User: A phenylalanine sits in a loop of my target, a response regulator from Bacteriovoracaceae, beside a helix bearing both hydrophobic and acidic side chains. I want to understand a 90-residue minibinder aimed at that site.

The target is MDKKPILLIVDDNADLLEMYQEILQVDGVTTLAASSGAEALSICENNPNIQVIISDNNMGEMSGLQLLEKIKASYKPMPTFYLLTGAFDISEEKLKSMGGRALILKPFDLEAVLEIIKLDFKL

The starting binder is SPEEERVAAYLRIADLGFRIHKKQYEEEMEAAEGGDEEERERIEEEYEYNLEEMEELSKRALDLLREGRIREALVTFSELKKAITFALFR

In silico complex, binder last:
Amino acid sequence: MDKKPILLIVDDNADLLEMYQEILQVDGVTTLAASSGAEALSICENNPNIQVIISDNNMGEMSGLQLLEKIKASYKPMPTFYLLTGAFDISEEKLKSMGGRALILKPFDLEAVLEIIKLDFKL
Amino acid sequence: SPEEERVAAYLRIADLGFRIHKKQYEEEMEAAEGGDEEERERIEEEYEYNLEEMEELSKRALDLLREGRIREALVTFSELKKAITFALFR
Repeated sequence: MDKKPILLIVDDNADLLEMYQEILQVDGVTTLAASSGAEALSICENNPNIQVIISDNNMGEMSGLQLLEKIKASYKPMPTFYLLTGAFDISEEKLKSMGGRALILKPFDLEAVLEIIKLDFKL
Repeated sequence: SPEEERVAAYLRIADLGFRIHKKQYEEEMEAAEGGDEEERERIEEEYEYNLEEMEELSKRALDLLREGRIREALVTFSELKKAITFALFR
């Protein structure tokens, strides 16, 4: 059965989640949204066709890096994982050693990010 | 029509973007209350700088819509979306 690939957005700021979904809807990308790492894990369990995860790092109870660790431990193949950060605390080398694909540094052009993701994500 | 749907989506993005941008500013100013005046001035200058660009692009896009110049309005809305993204995700 053909299922459309899904992009999962994770950010604990509800306003920013709504903005992400509106922007992605304009570009025709099928998305799901999670307001926490725990919700993201639950969504992944219920949606095995999620191919790409974009997660903010600075989230309350579970950081984006902690989410990455849990995704890596739970899924083979692992969804492609991008981390949104404005912080100076994480290098791209460290992210990749944990299984992540790339950092997306704030501020960013979402259209440019989507072009890069299309190389990994058959849209 | 697909163009009308894109315009509607851009209008929602603009409304949401202006609202979030103002909310972020108010939260940053509240967090800086009683702090360094230089920090509060920097927050205000950044807000006003971003807002000026967003307002100019919004006015241009809406004017183009009123004139029936839909394709030009869509280009301007795309520029507005980019400006909003840079303002919000800092």

Expert: That residue is the target's Phe108, and the binder faces the site with its first and third helices. Every structure and effect described here is computed, with none measured. Each mutant is built on and compared with the working design, the best one so far.

User: Which direction does affinity move with Leu62→Asp in the binder?

Expert: Upward, by prediction. Position 62 lies on the binder's second helix, and neither side chain keeps a steady contact with the target, so the interface doesn't explain the gain. Asp62 enters the working design.

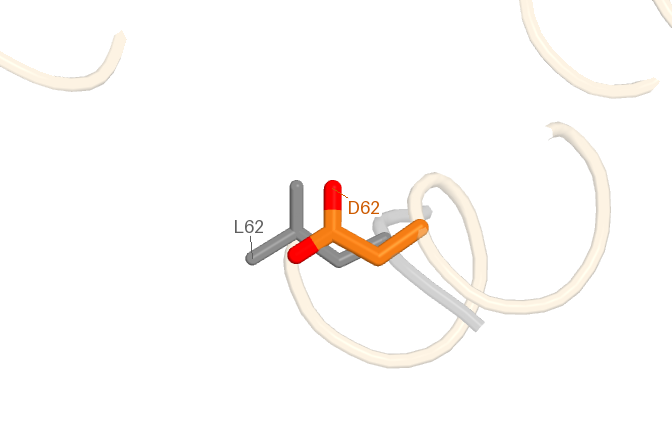
Leu62→Asp, with the old side chain gray and the new one orange; target residues would be blue, but none is close enough to draw. The close-ups each come from a single predicted structure, whose polar contacts are dashed; some don't hold up in repeat predictions, and the text doesn't count them.

User: Suppose Lys22→Pro and Phe86→Leu are introduced. What happens to binding?

Expert: It likely improves. Position 22, on the first helix, stays clear of the target. On the third helix, Phe86 lies against the target's Pro107, Phe108 and Asp109, while the smaller leucine keeps only Pro107. The first helix also lets go of the target's Val26 and adds packing on its Met19 and Glu22. Proline tends to bend helices, which might explain that resettling, but this mutant can't separate the swaps. Both carry forward.

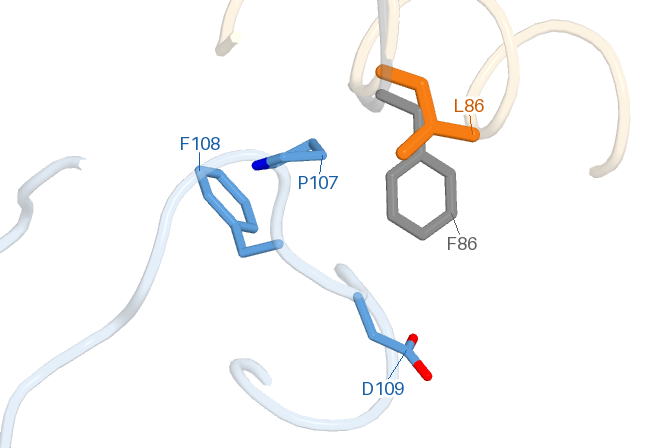
Phe86→Leu with the target's Pro107, Phe108 and Asp109.

User: What is the expected outcome of Gln24→Leu, Thr85→Tyr and Leu88→Lys?

Expert: Binding is likely much impaired. Position 24 only grazes the target either way. Thr85 rests on the target's Phe108, and tyrosine adds a hydrogen bond to that residue's backbone and reaches its Ile23. Lys88 keeps leucine's contacts with the target's Leu16 and Met19, but brings a charge to hydrophobic neighbors. Meanwhile the binder's Ile13 loses the target's Met19 and Ile23. Crowding or the misplaced charge could be responsible, and the working design stays as it is.

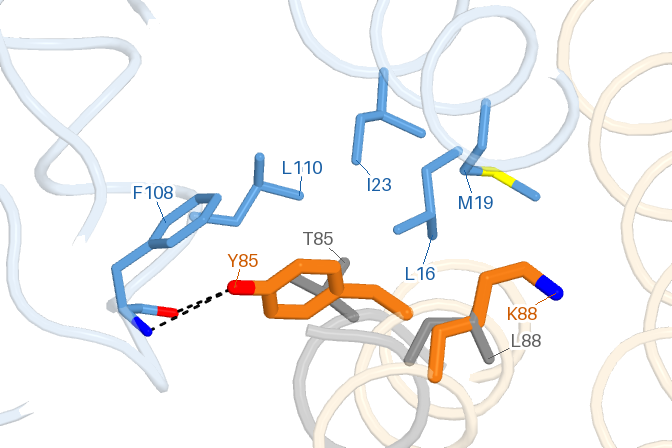
Thr85→Tyr and Leu88→Lys with the target's Leu16, Met19, Ile23, Phe108 and Leu110.

User: I'm worried Met29→Leu with Asp62→Leu might wreck binding. Should I be?

Expert: Yes, to a degree: binding is predicted to worsen. Neither position, on the first and second helices, holds a target contact, though the binder's Leu86 slips off the target's Pro107 and its Leu88 off the target's Leu16. The drop fits the earlier preference for Asp62, but the other swap may contribute. Neither is kept.

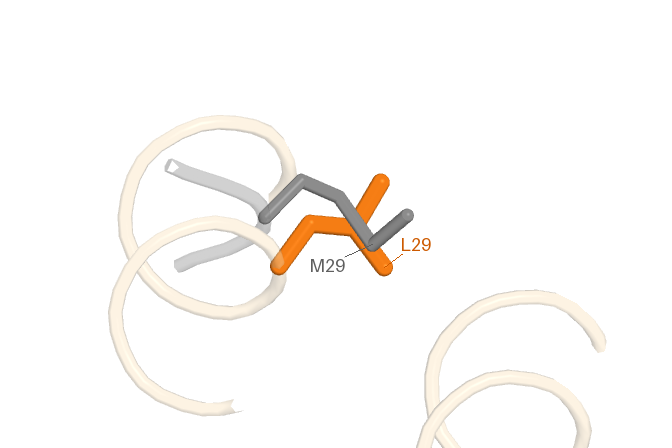
Met29→Leu, with no target residue near enough to draw.

User: Would you rate Phe89→Ser as positive, negative or null for affinity?

Expert: Strongly negative, most likely. Phe89, in the loop at the binder's end, nestles among the target's Leu16, Met19, Tyr20, Ile23 and Phe108. Serine keeps only Phe108, with a hydrogen bond to its backbone. That bond apparently can't replace a ring filling a hydrophobic pocket, so Phe89 stays.

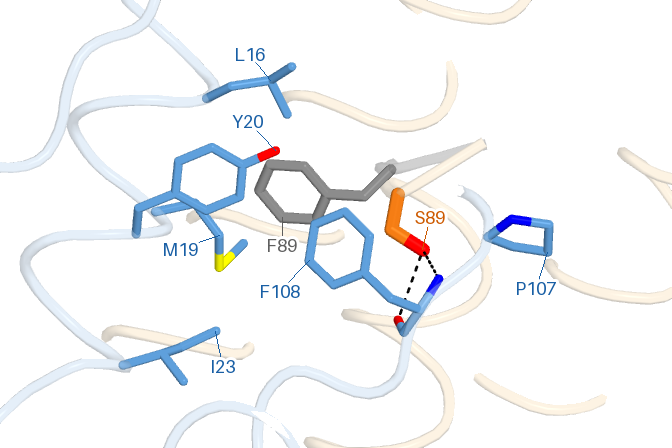
Phe89→Ser with the target's Leu16, Met19, Tyr20, Ile23 and Phe108.

User: What do Leu88→Met and Phe89→Val do to binding?

Expert: They weaken it sharply in the prediction. Met88 touches the target's Leu16 and Met19 just as leucine does. Val89 holds the target's Tyr20 and Phe108 and picks up Lys106, but loses Leu16, Met19 and Ile23. Valine is plausibly too short for the pocket, although methionine's share is untested. Both are dropped.

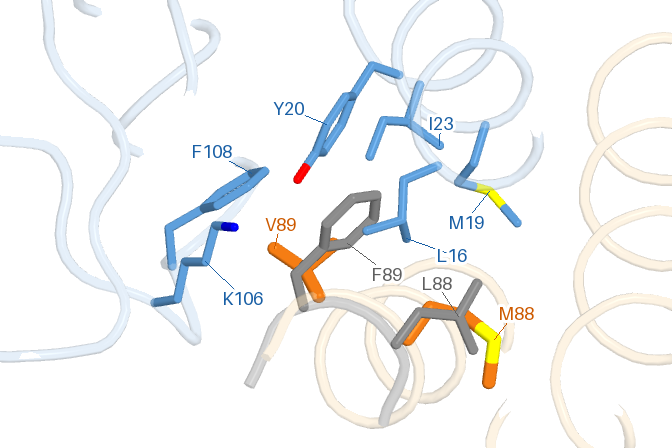
Phe89→Val and Leu88→Met with the target's Leu16, Met19, Tyr20, Ile23, Lys106 and Phe108.

User: Which way does affinity go with Lys23→Tyr?

Expert: Far downward, as modelled. Lys23, on the binder's first helix, forms a salt bridge with the target's Asp15, while the uncharged tyrosine finds no lasting partner. Packing also loosens at the binder's Leu16, Leu86 and Leu88. The bridge seems to anchor this end of the interface, and the lysine remains.

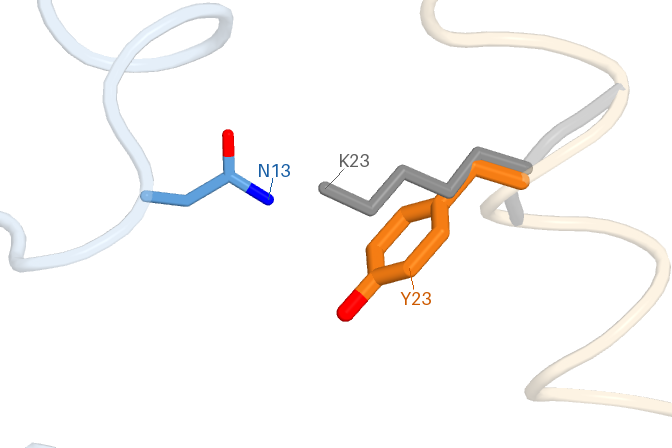
Lys23→Tyr near the target's Asn13, with the old binder laid onto the new pose.

User: Suppose Lys81→Tyr goes in. What happens then?

Expert: Binding probably weakens a great deal. Lys81, on the third helix, leans on the target's Ile23 and Leu110. Tyrosine keeps both and adds packing and a backbone hydrogen bond with Phe108. But the binder shifts, so that its Phe89 loses the target's Phe108 and its Ile13 loses the target's Glu22. The bulky ring appears to win its own contacts at the expense of more useful ones. It isn't adopted.

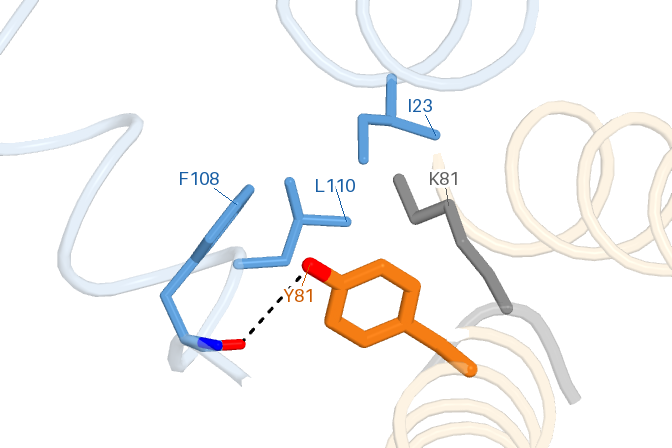
Lys81→Tyr with the target's Ile23, Phe108 and Leu110.

User: How should Leu86→Phe compare with the working design?

Expert: It is likely comparable. Either side chain rests on the target's Pro107, and the binder's Leu88 loses the target's Leu16 at no evident cost. Since restoring phenylalanine changes so little, Pro22 looks the likelier source of the earlier paired gain. Leu86 stays.

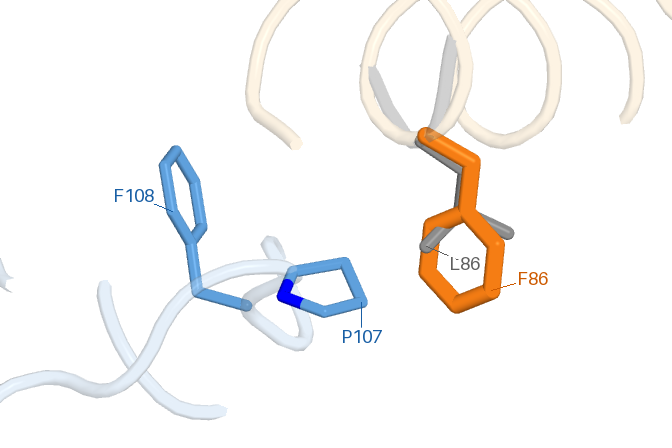
Leu86→Phe with the target's Pro107 and Phe108.

User: Should I worry about Ile84→Met with Leu86→Glu?

Expert: No, the pair seems to leave predicted binding alone. On the third helix, Ile84 only brushes the target's Met19, and the longer methionine settles against it. Glu86, in turn, gives up most of the contact with the target's Pro107. The effects may cancel, or both positions may be peripheral. The working design is unchanged.

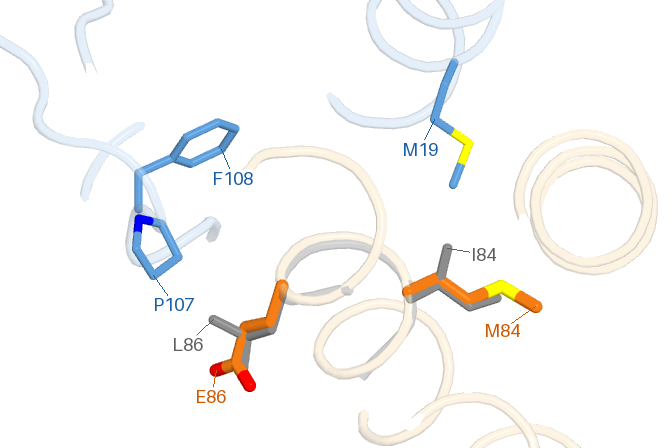
Leu86→Glu and Ile84→Met with the target's Met19, Pro107 and Phe108.

User: Are Glu3→Asp, Gly34→Asn and Lys81→Ala together positive, negative or null?

Expert: Positive, most likely. Position 3, on the first helix, and position 34, in a loop, have no steady target contact before or after. Ala81 gives up lysine's packing on the target's Ile23 and hardly reaches Leu110. A small residue may let the helix sit more comfortably, which would fit tyrosine's poor showing, but no swap is isolated here. All three join the working design.

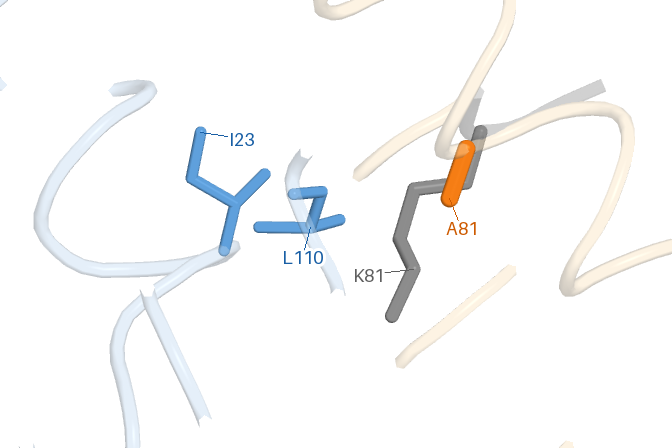
Lys81→Ala with the target's Ile23 and Leu110.

User: What do Ile13→Leu and Leu86→Pro do to binding?

Expert: They are predicted to weaken it severely. Ile13, on the first helix, normally covers the target's Met19, Glu22 and Ile23, while Leu86 now just skims Pro107 and Phe108. The mutant has no reliable bound arrangement, so its contacts can't be read. Proline may distort the helix leading to Phe89, or leucine's different branching may fit badly. Neither is retained.

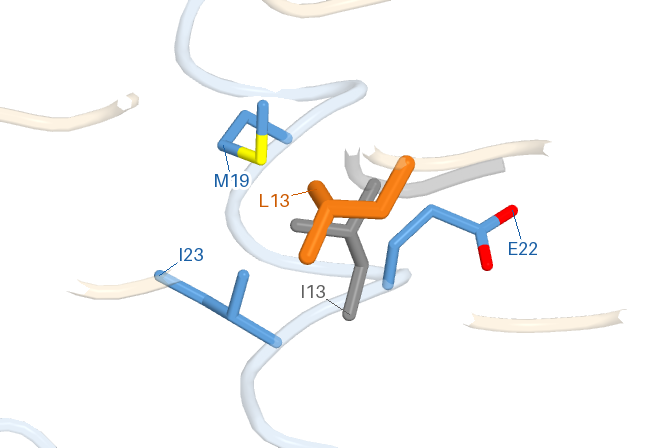
Ile13→Leu with the target's Met19, Glu22 and Ile23, the mutant laid onto the earlier design's pose.

User: Where does affinity move with Leu16→Asn and Phe89→Leu?

Expert: Steeply downward, by prediction. The binder's Leu16, on the first helix, lies across the target's Glu18, Met19 and Glu22, which the polar asparagine scarcely reaches. Leu89 keeps the target's Leu16, Tyr20 and Phe108 but loses Met19 and Ile23. Both swaps uncover Met19, a plausible cause that the binder's Ile84 doesn't offset by moving onto it. Both are discarded.

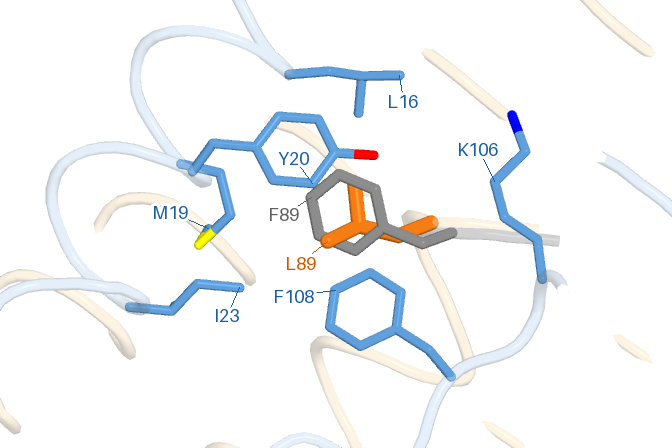
Phe89→Leu with the target's Leu16, Met19, Tyr20, Ile23 and Phe108.

User: Suppose the binder takes Leu16→His and Leu88→His. What follows?

Expert: Binding probably becomes far weaker. The two leucines meet the target's Met19 from different helices, and with histidines there the complex can't be modelled with confidence. Rigid, polar rings presumably suit that greasy side chain poorly, though either swap could dominate. The leucines stay.

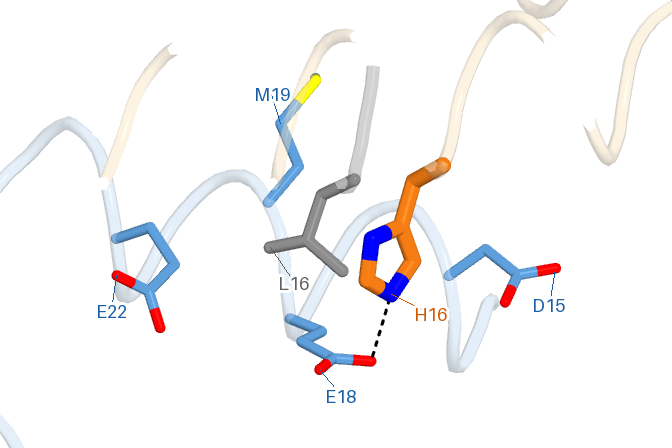
Leu16→His with the target's Asp15, Glu18, Met19 and Glu22.

User: What is expected from Ile13→Met and Lys23→Arg, relative to the working design?

Expert: Binding is likely much impaired. Arg23 preserves the salt bridge to the target's Asp15, and Met13 keeps the target's Met19 and Ile23 but loses Glu22. Elsewhere, the binder's Thr85 loses the target's Leu110 and its Phe89 loses the target's Ile23. These modest changes don't fully explain so large a drop, but they suggest that shape matters as well as chemical class. Neither swap carries forward.

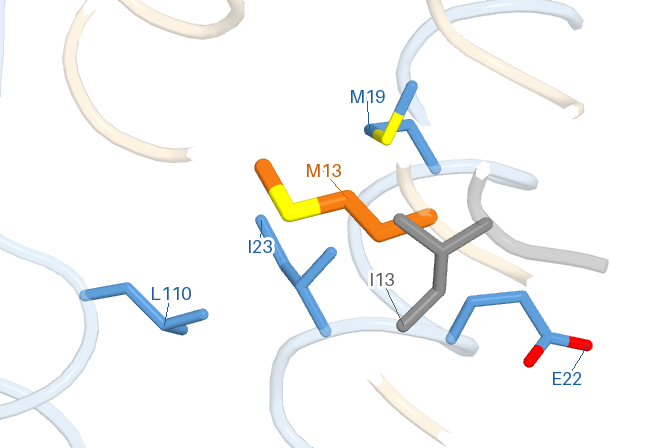
Ile13→Met with the target's Met19, Glu22, Ile23 and Leu110.

User: I'm worried about Leu16→Asp, Lys23→Asn and Leu86→Tyr. Should I be?

Expert: Yes, binding is predicted to worsen greatly. Asp16 gives up packing on the target's Met19 and puts a negative charge beside its Glu18 and Glu22. Asn23 loses the salt bridge to the target's Asp15, although the binder's Arg19 forms one instead. Tyr86 rests on the target's Pro107. Charge repulsion and lost packing are plausible causes, but the swaps can't be separated, and none is kept.

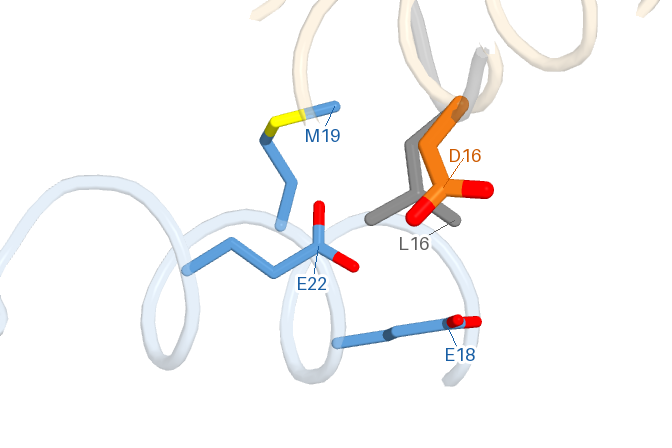
Leu16→Asp with the target's Glu18, Met19 and Glu22.

User: How do you rate Arg19→Leu, Ala81→Glu and Thr85→Asp for affinity?

Expert: Heavily negative, most likely. In the working design, Arg19 on the first helix grazes the target's Glu18, Ala81 grazes its Leu110, and Thr85 sits against its Phe108 and Leu110. The mutant yields no trustworthy complex. My inference is that two new acids are unwelcome on a hydrophobic patch with acidic surroundings, and losing arginine's positive charge may add to that. None is adopted.

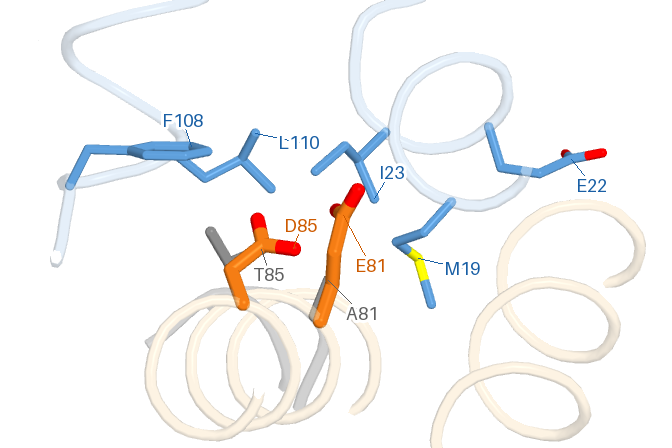
Thr85→Asp and Ala81→Glu with the target's Met19, Glu22, Ile23, Phe108 and Leu110, the mutant laid onto the earlier design's pose.

User: Which design comes out best, and what does this target want?

Expert: The best carries Glu3→Asp, Lys22→Pro, Gly34→Asn, Leu62→Asp, Lys81→Ala and Phe86→Leu. It is predicted to bind far better than the start, with a confidently modelled interface.

Its sequence is SPDEERVAAYLRIADLGFRIHPKQYEEEMEAAENGDEEERERIEEEYEYNLEEMEELSKRADDLLREGRIREALVTFSELAKAITLALFR

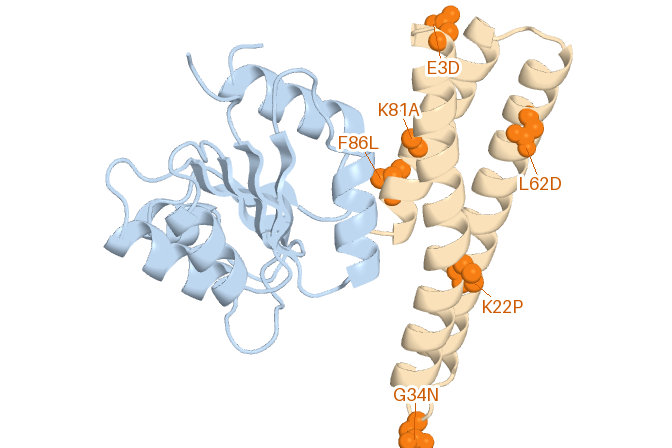
The final complex, with the target pale blue, the binder pale orange and side chains that differ from the start as orange spheres.

The predictions favor a hydrophobic center with positive charges at its rim. The binder's Phe89 supplies a large aromatic ring for the pocket formed by the target's Leu16, Met19, Tyr20, Ile23 and Phe108. The binder's Ile13, Leu16, Ile20 and Leu88 surround the target's Met19 with aliphatic side chains, and its compact Thr85 meets the target's Phe108 and Leu110. At the rim, the binder's Lys23 pairs with the target's Asp15, and its Arg12 with the target's Glu22. Arg12 and Ile20 are never swapped, and the evidence for 13, 16, 85 and 88 comes only from combined swaps.

The gains all come from mutants altered at the margins or away from the target. Binder position 81 does well with alanine, and 86 tolerates leucine, phenylalanine or, alongside Met84, glutamate. The predictions argue against shrinking Phe89, giving up Lys23, placing polar or charged groups against the target's Met19, adding acids near its glutamates, and wedging bulky rings beside its Phe108 from positions 81 or 85, even for an extra hydrogen bond.